Side-chain choices for a minibinder against a Curtobacterium nucleotidyltransferase

This site on a Curtobacterium nucleotidyltransferase poses a mixed chemical problem: a strand edge offers backbone hydrogen bonds, while the surrounding surface combines nonpolar, aromatic and charged side chains. All structures and binding outcomes here come from a predictive model, not from measurement.

Target sequence: MIMRGIVLPAMDGRGLLPPAAHPYLATLEELHERFVVEAPFREQRQRVFDALSLYAALVWDALPSARLRIDGGFITHKTWAAPEDADVVVVYDKPTPPGGLDRVVRASLFTMSDVTAVIANKPAALDKVAVMGGLIDAYPAPADKPALLEYWDRMWSNVTGPGKTLLEGERKGYVEVTNPNAEQ

Starting binder, 72 residues: MKEKVEKAAGLLLIAFPDFEVSIDGNIIKPRNKKGKPLGTVKVSEDSLTIILDTDEEVDIFDVLLNLGAASR

Structure prediction before any mutation:
């Protein structure tokens, strides 16, 4: 018992994880129990979880030490609509394995808008990517960029209501999953 | 849309900490420390248009990756 990691707390009266200074550590199995089996809209949540489970495996093939910080409607017990996706920040260490980040990008495992750019007179473009048919909404974050990690922590702690309206002053927790097969 | 634009502006400032930005609707207008306009970042629902006239050595791929992901 004393040697165990942090257990997900009960959802609060809002159907949210209570706010915390750090993401709650969980396994994929614990996410399935809490956010599929015990949650409303089980069929849609199962679909999102299956995508998340495969997504995690593909990311960890390329970035074995990456930590997945997960939020969005999937990490709630909201009752007014089924979650359409899971929001994921992939926190990765540097240096990456050779070509690891490039492999994730080439496998279309980061969400992208269509980008057209001219930067210092050099044109560039990126095509739109909807990860796992849109079931996953995924963003990269290098672990050695604390300002970016703080930005995502703030975003993942925000609470939104129906219509994606930010509920000012409301805070919540979110989840982090690590690779069960990674060397520490 | 407002949340997307603010997210993109925040990520732009992380990539270029010496920039100053102003926001006009869905258009982010970066300036250098001397107030010189550096271009625009136009944020749309599923697309991003970036024009930056900067002398800074940056990994263009890294900038596009972070901003493109932010504009979902």
């Amino acid at each position: 018992m004393i040697m165990r990691g942090i257990v997900l707390p009960a959802m609060d009266g809002r159907g949210l994880l209570p706010p915390a200074a750090h993401p709650y550590l969980a396994t994929l199995e614990e996410l399935h129990e809490r956010f599929v089996v015990e949650a409303p809209f089980r069929e849609q949540r199962q679909r999102v979880f299956d995508a998340l489970s495969l997504y995690a495996a593909l990311v960890w093939d390329a970035l074995p030490s990456a930590r997945l910080r997960i939020d969005g409607g999937f990490i709630t017990h909201k009752t007014w609509a089924a979650p359409e996706d899971a929001d994921v920040v992939v926190v990765y260490d540097k240096p990456t394995p050779p070509g690891g980040l490039d492999r994730v990008v080439r496998a279309s495992l980061f969400t992208m808008s269509d980008v057209t750019a001219v930067i210092a007179n050099k044109p560039a473009a990126l095509d739109k990517v909807a990860v796992m048919g849109g079931l996953i909404d995924a963003y990269p974050a290098p672990a050695d960029k604390p300002a970016l990690l703080e930005y995502w922590d703030r975003m993942w702690s925000n609470v939104t209501g129906p219509g994606k309206t930010l509920l000012e002053g409301e805070r919540k927790g979110y989840v982090e999953v690590t690779n069960p097969n990674a060397e520490q | 849309m407002k949340e997307k634009v603010e997210k993109a502006a925040g990520l732009l400032l992380i990539a270029f900490p010496d920039f100053e930005v102003s926001i006009d609707g869905n258009i982010i207008k970066p300036r250098n420390k001397k107030g010189k306009p550096l271009g625009t970042v136009k944020v749309s629902e599923d697309s991003l248009t970036i024009i930056l006239d900067t002398d800074e050595e940056v990994d263009i791929f890294d900038v596009l990756l972070n901003l493109g992901a932010a504009s979902r």

Each variant is made from the running best, initially the starting binder, and compared with it. Substitutions always refer to the binder.

What does D46L do to a loop aspartate that forms a backbone hydrogen bond with target D114 and a salt bridge with target K128?

Prediction: The variant is predicted to bind worse, and the model cannot place it reliably. Losing the charge pair may contribute.

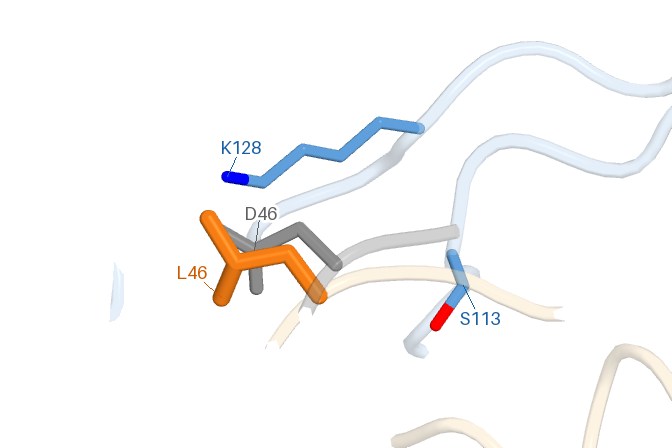
D46L overlaid on the earlier pose near target S113 and K128, with the old side chain gray, the new one orange and target residues blue. Dashes in these pictures mark polar contacts in a single prediction; the description keeps to bonds found in a majority of the models.

Binder strand residue I50 lies against target V115, A117 and I119 and pairs its backbone with T116 and V118. How does I50W fare?

Prediction: Predicted affinity decreases, and no dependable binding arrangement emerges. Tryptophan is probably too bulky to fit beside the paired strands.

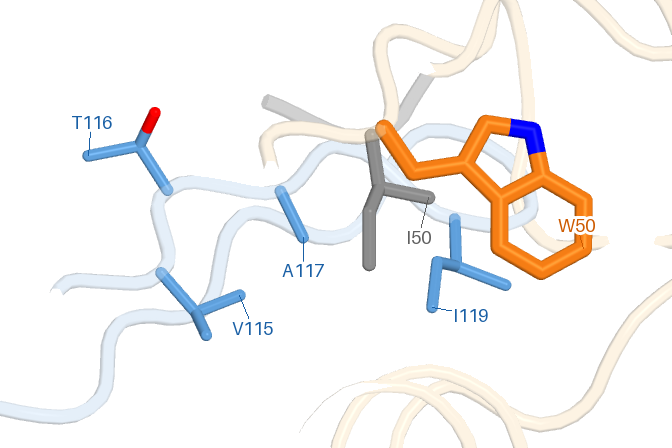
I50W overlaid on the earlier pose, with target V115, T116, A117 and I119.

Binder strand residue L48 contacts target V115 and pairs with the D114 and T116 backbone, while N66, in the binder's second helix, grazes target P140 and L148. What follows from L48H+N66D?

Prediction: This is a predicted loss, with uncertain placement. Histidine may suit the nonpolar contact poorly, but the two effects cannot be separated.

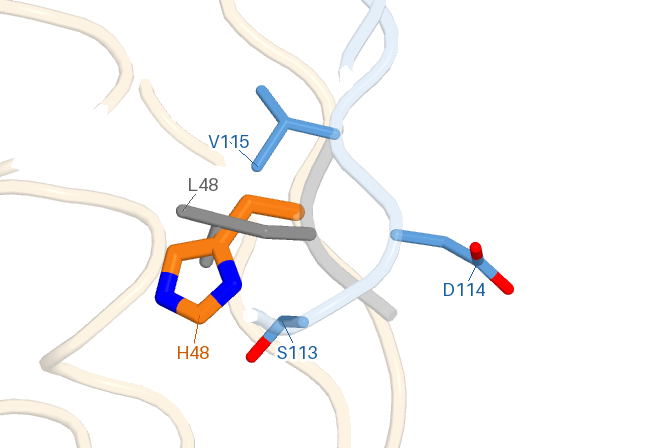
L48H beside target S113, D114 and V115.

What happens when L48N alone replaces that leucine next to target V115?

Prediction: By the model, the variant is less likely to bind, and its position is unresolved. Asparagine retains the backbone groups needed for pairing, so leucine's nonpolar side chain probably matters too.

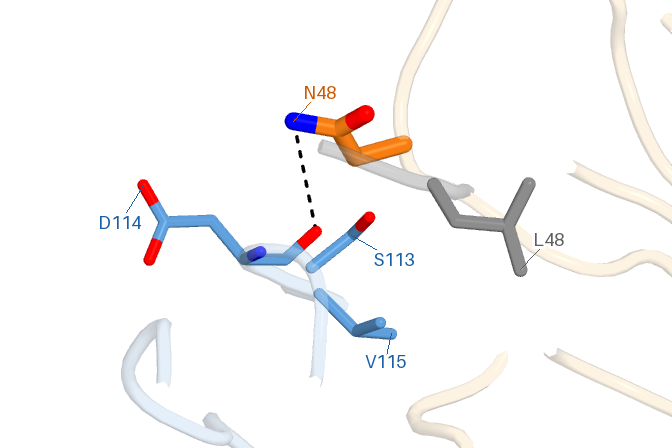
L48N beside target S113, D114 and V115.

In the binder, first-helix G10 has no consistent target contact and strand residue I51 only brushes target V118. What does G10E+I51N do?

Prediction: Predicted affinity increases greatly, and this becomes the running best. E10 rests against target Y151 and forms a salt bridge with R154, while N51 remains peripheral. Binder I14 also takes over from K7 against target Y151. Glutamate's contacts offer the likelier explanation, although this variant does not isolate it.

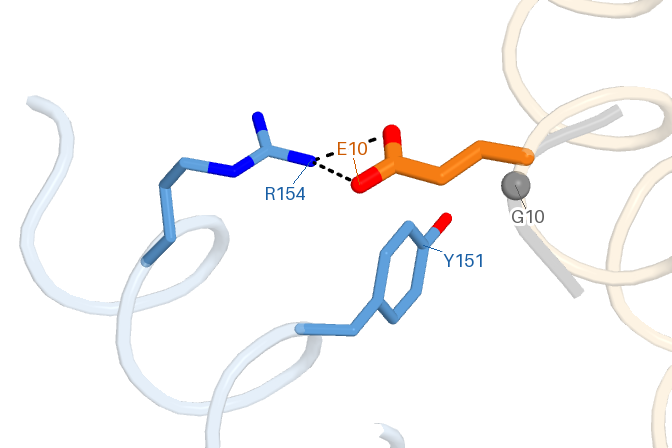
G10E with target Y151 and R154.

Binder A15, also in the first helix, makes no lasting contact with the target. How does A15F compare?

Prediction: Predicted affinity is about the same, so the substitution is not kept. F15 reaches target K145, but binder R72 loses its contacts with target Y139, among other shifts that may cancel out.

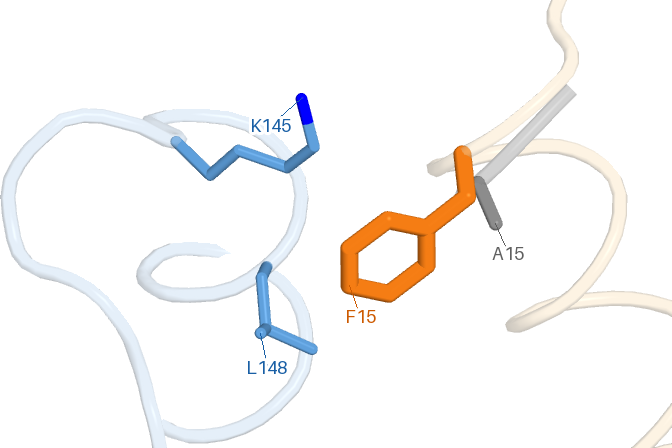
A15F with target K145 and L148.

What is the effect of L65K, where the second-helix leucine sits against target V105, M112 and P140?

Prediction: The variant is predicted to bind worse. Lysine keeps the M112 and P140 contacts but loses V105, and its charge is probably unwelcome on this nonpolar patch.

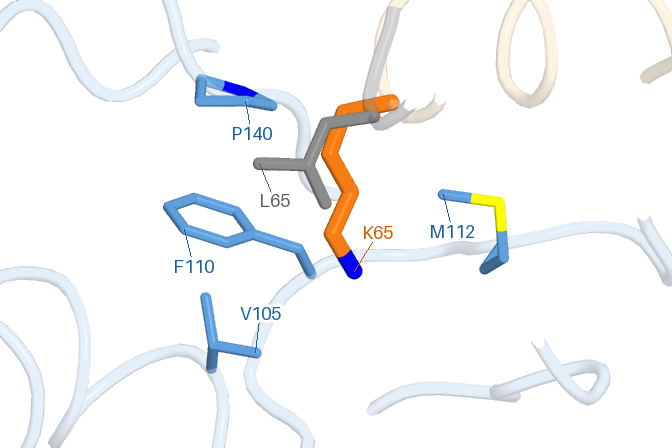
L65K among target V105, F110, M112 and P140.

Binder D46 engages target D114 and K128, and second-helix G68 hydrogen-bonds through its backbone to target S113. What comes of D46Y+G68D?

Prediction: Predicted affinity decreases. Y46 only skims target S113 and D114, whereas D68 contacts target M112, S113 and V115 and hydrogen-bonds to S113. The lost salt bridge or a partly buried carboxylate could be responsible.

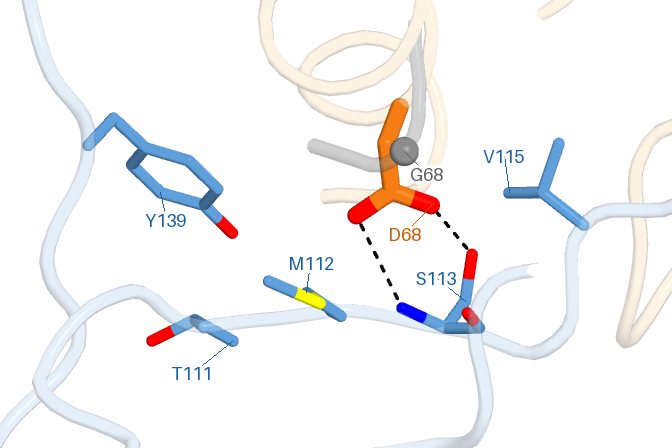
G68D with target T111, M112, S113, V115 and Y139.

Binder L64, in the second helix, leans on target L126. What does L64V change?

Prediction: Modelled binding holds roughly level, and leucine stays. Valine touches target V115 as well as L126, suggesting that a smaller nonpolar residue also fits.

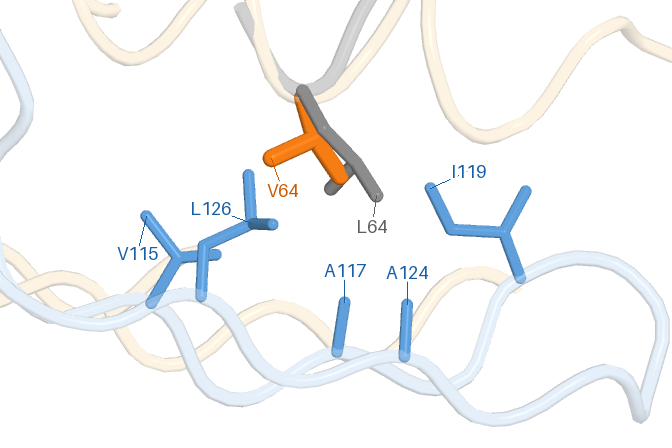
L64V among target V115, A117, I119, A124 and L126.

How does I60E fare, replacing a second-helix isoleucine that contacts target I119?

Prediction: There is little predicted change, and the running best stands. Glutamate keeps the I119 contact and adds a salt bridge with target K122, which may only repay the cost of drawing the charges out of water.

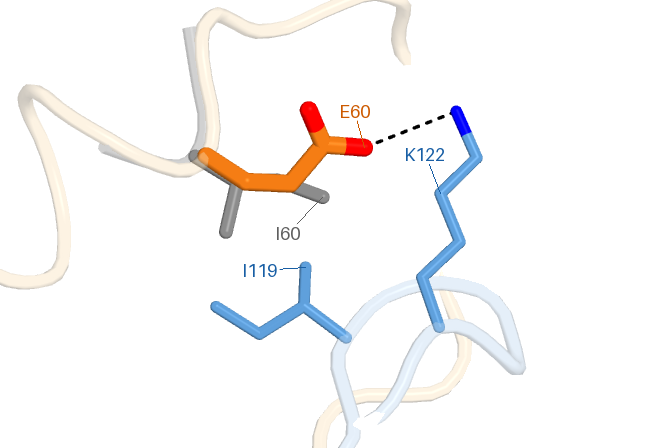
I60E with target I119 and K122.

What does L64R do at the helix position that meets target L126?

Prediction: The predicted loss is large, and the model finds no convincing complex. Unlike valine, arginine probably forces a long, charged side chain into a nonpolar space.

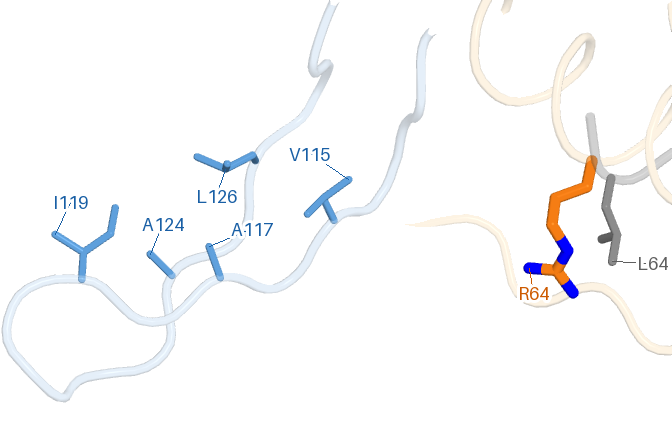
L64R among target V115, A117, I119, A124 and L126.

The binder's first-helix K7 now lightly touches target Y151 and M155, while D46 still engages target D114 and K128. How does K7I+D46T compare?

Prediction: By the model, it is far less likely to bind. I7 grazes target Y151, and T46 has only faint contact with target S113 and D114. Removing D46 again accompanies a loss, though K7I may share the blame.

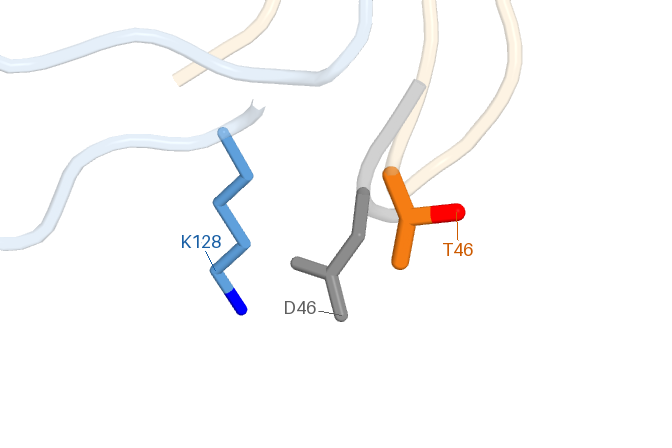
D46T with target K128.

Binder loop residue T54 brushes target I119 and A120, and binder L64 contacts target L126. What results from T54F+L64I?

Prediction: Predicted affinity is essentially unchanged, and neither substitution is kept. F54 settles against target I119, and I64 against target V115, A117 and L126. Binder L52 loses its I119 contact, so one interaction may simply replace another.

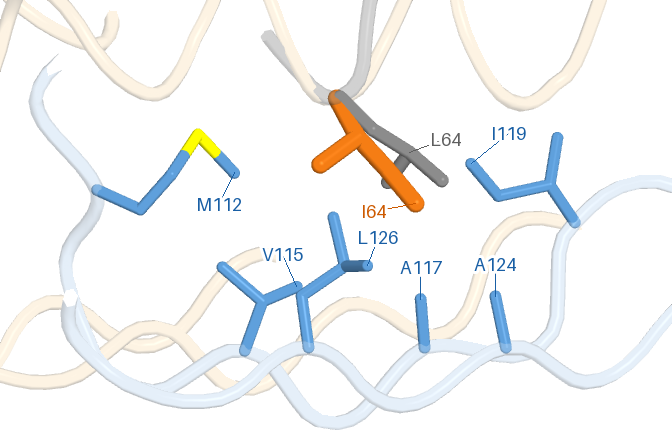
L64I among target M112, V115, A117, I119, A124 and L126.

At the end of the binder's second helix, S71 hydrogen-bonds to target S113. What does S71V do?

Prediction: A large predicted gain makes this the running best. Valine itself scarcely meets S113, but binder L64 gains target V115 and A117, and binder L65 gains target L126. Binder D46 loses its bonds to target D114 and K128, so these are not indispensable. The helix may seat better, but valine's own contacts do not explain the result.

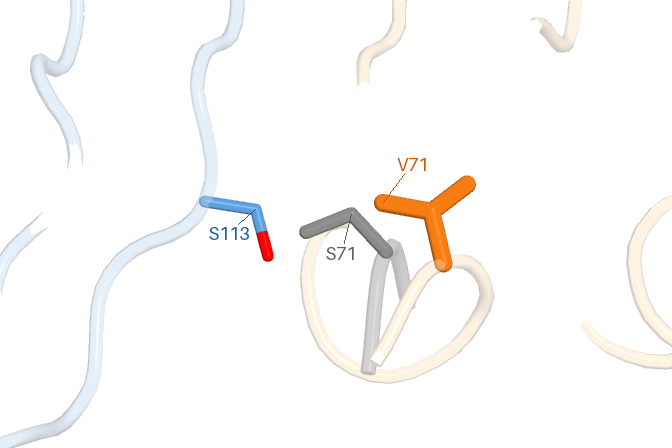
S71V with target S113.

With V71 present, binder A15 still lacks a stable target contact. How does A15F fare in this background?

Prediction: The variant is predicted to bind better and becomes the running best. F15 again meets target K145. Binder I50, I60 and L64 gain target V115, K122 and A124 respectively, although binder N66 loses hydrogen bonds and L65 loses target L126. Since F15 makes the same contact as before, its benefit seems to depend on the rest of the interface.

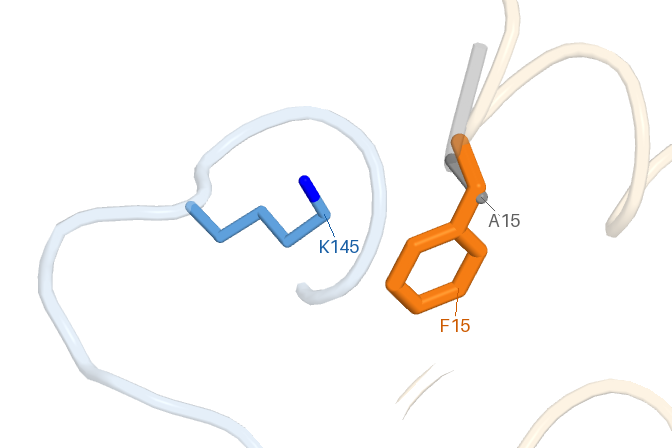
A15F with target K145.

Binder E10 lies against target Y151 and pairs with target R154. What is the effect of E10A?

Prediction: Predicted affinity decreases sharply. Alanine loses the salt bridge and hardly reaches Y151, and the return of binder D46's bonds does not compensate. This single substitution supports glutamate as the main contributor in G10E+I51N.

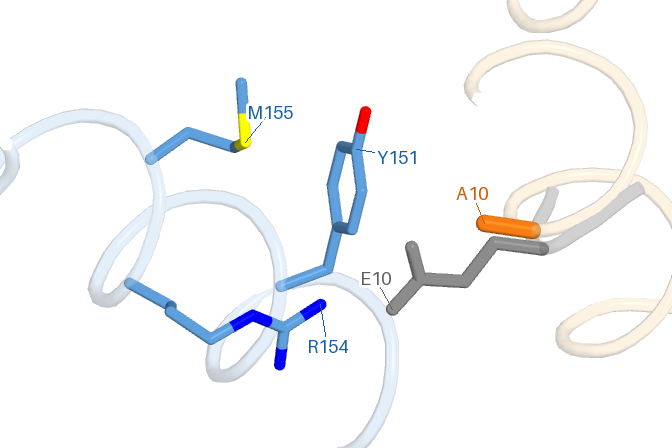
E10A with target Y151, R154 and M155.

Binder I60 now contacts both I119 and K122 on the target. What happens with I60V?

Prediction: Expected binding is about the same, and isoleucine stays. Valine only skims target I119 and A124, which, together with I60E, suggests a tolerant position.

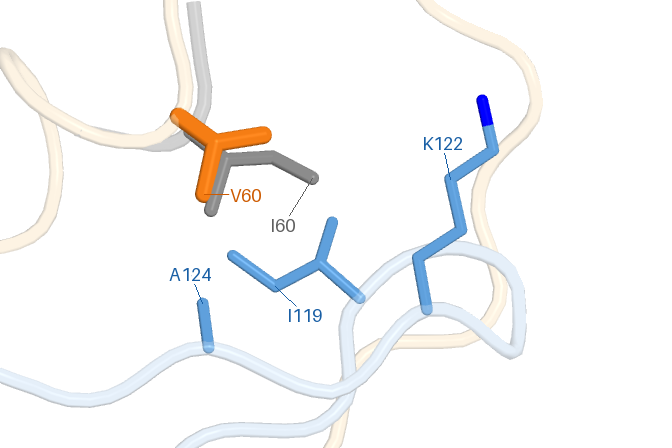
I60V with target I119, K122 and A124.

The overall best is G10E+A15F+I51N+S71V, which has a confidently modelled interface and is predicted to bind far better than the start.

Final sequence: MKEKVEKAAELLLIFFPDFEVSIDGNIIKPRNKKGKPLGTVKVSEDSLTINLDTDEEVDIFDVLLNLGAAVR

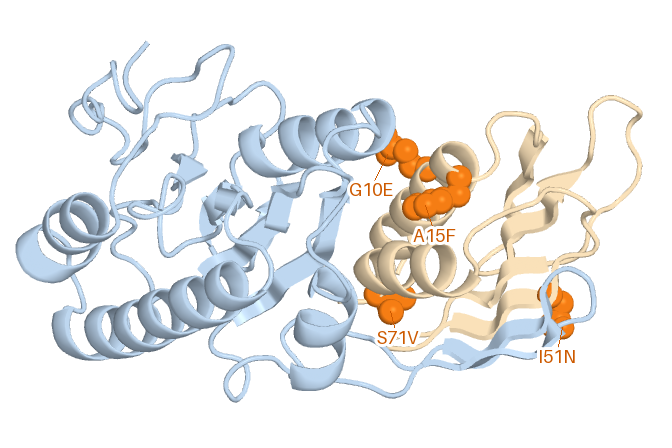
The final complex, with the target pale blue, the binder pale orange and side chains that differ from the start as orange spheres.

The predictions favor a binder strand whose L48, I50 and L52 pair with the target backbone from D114 to A120 and present medium-sized aliphatic side chains. Alongside it, binder F61, L64 and L65 cover a nonpolar surface that includes target V105, F110, V115 and L126, while binder R72 pairs with target D137. Leucine, valine and isoleucine all appear acceptable at binder position 64, and position 60 is permissive.

They also favor glutamate at binder position 10, facing target Y151 and R154, valine at 71 and, with that valine present, phenylalanine at 15. Aspartate is the safer choice at 46, although its salt bridge is absent from the final model. The binder changes to avoid are a polar residue at 48, a bulky ring at 50, positive charge at 64 or 65, and trimming E10 to alanine.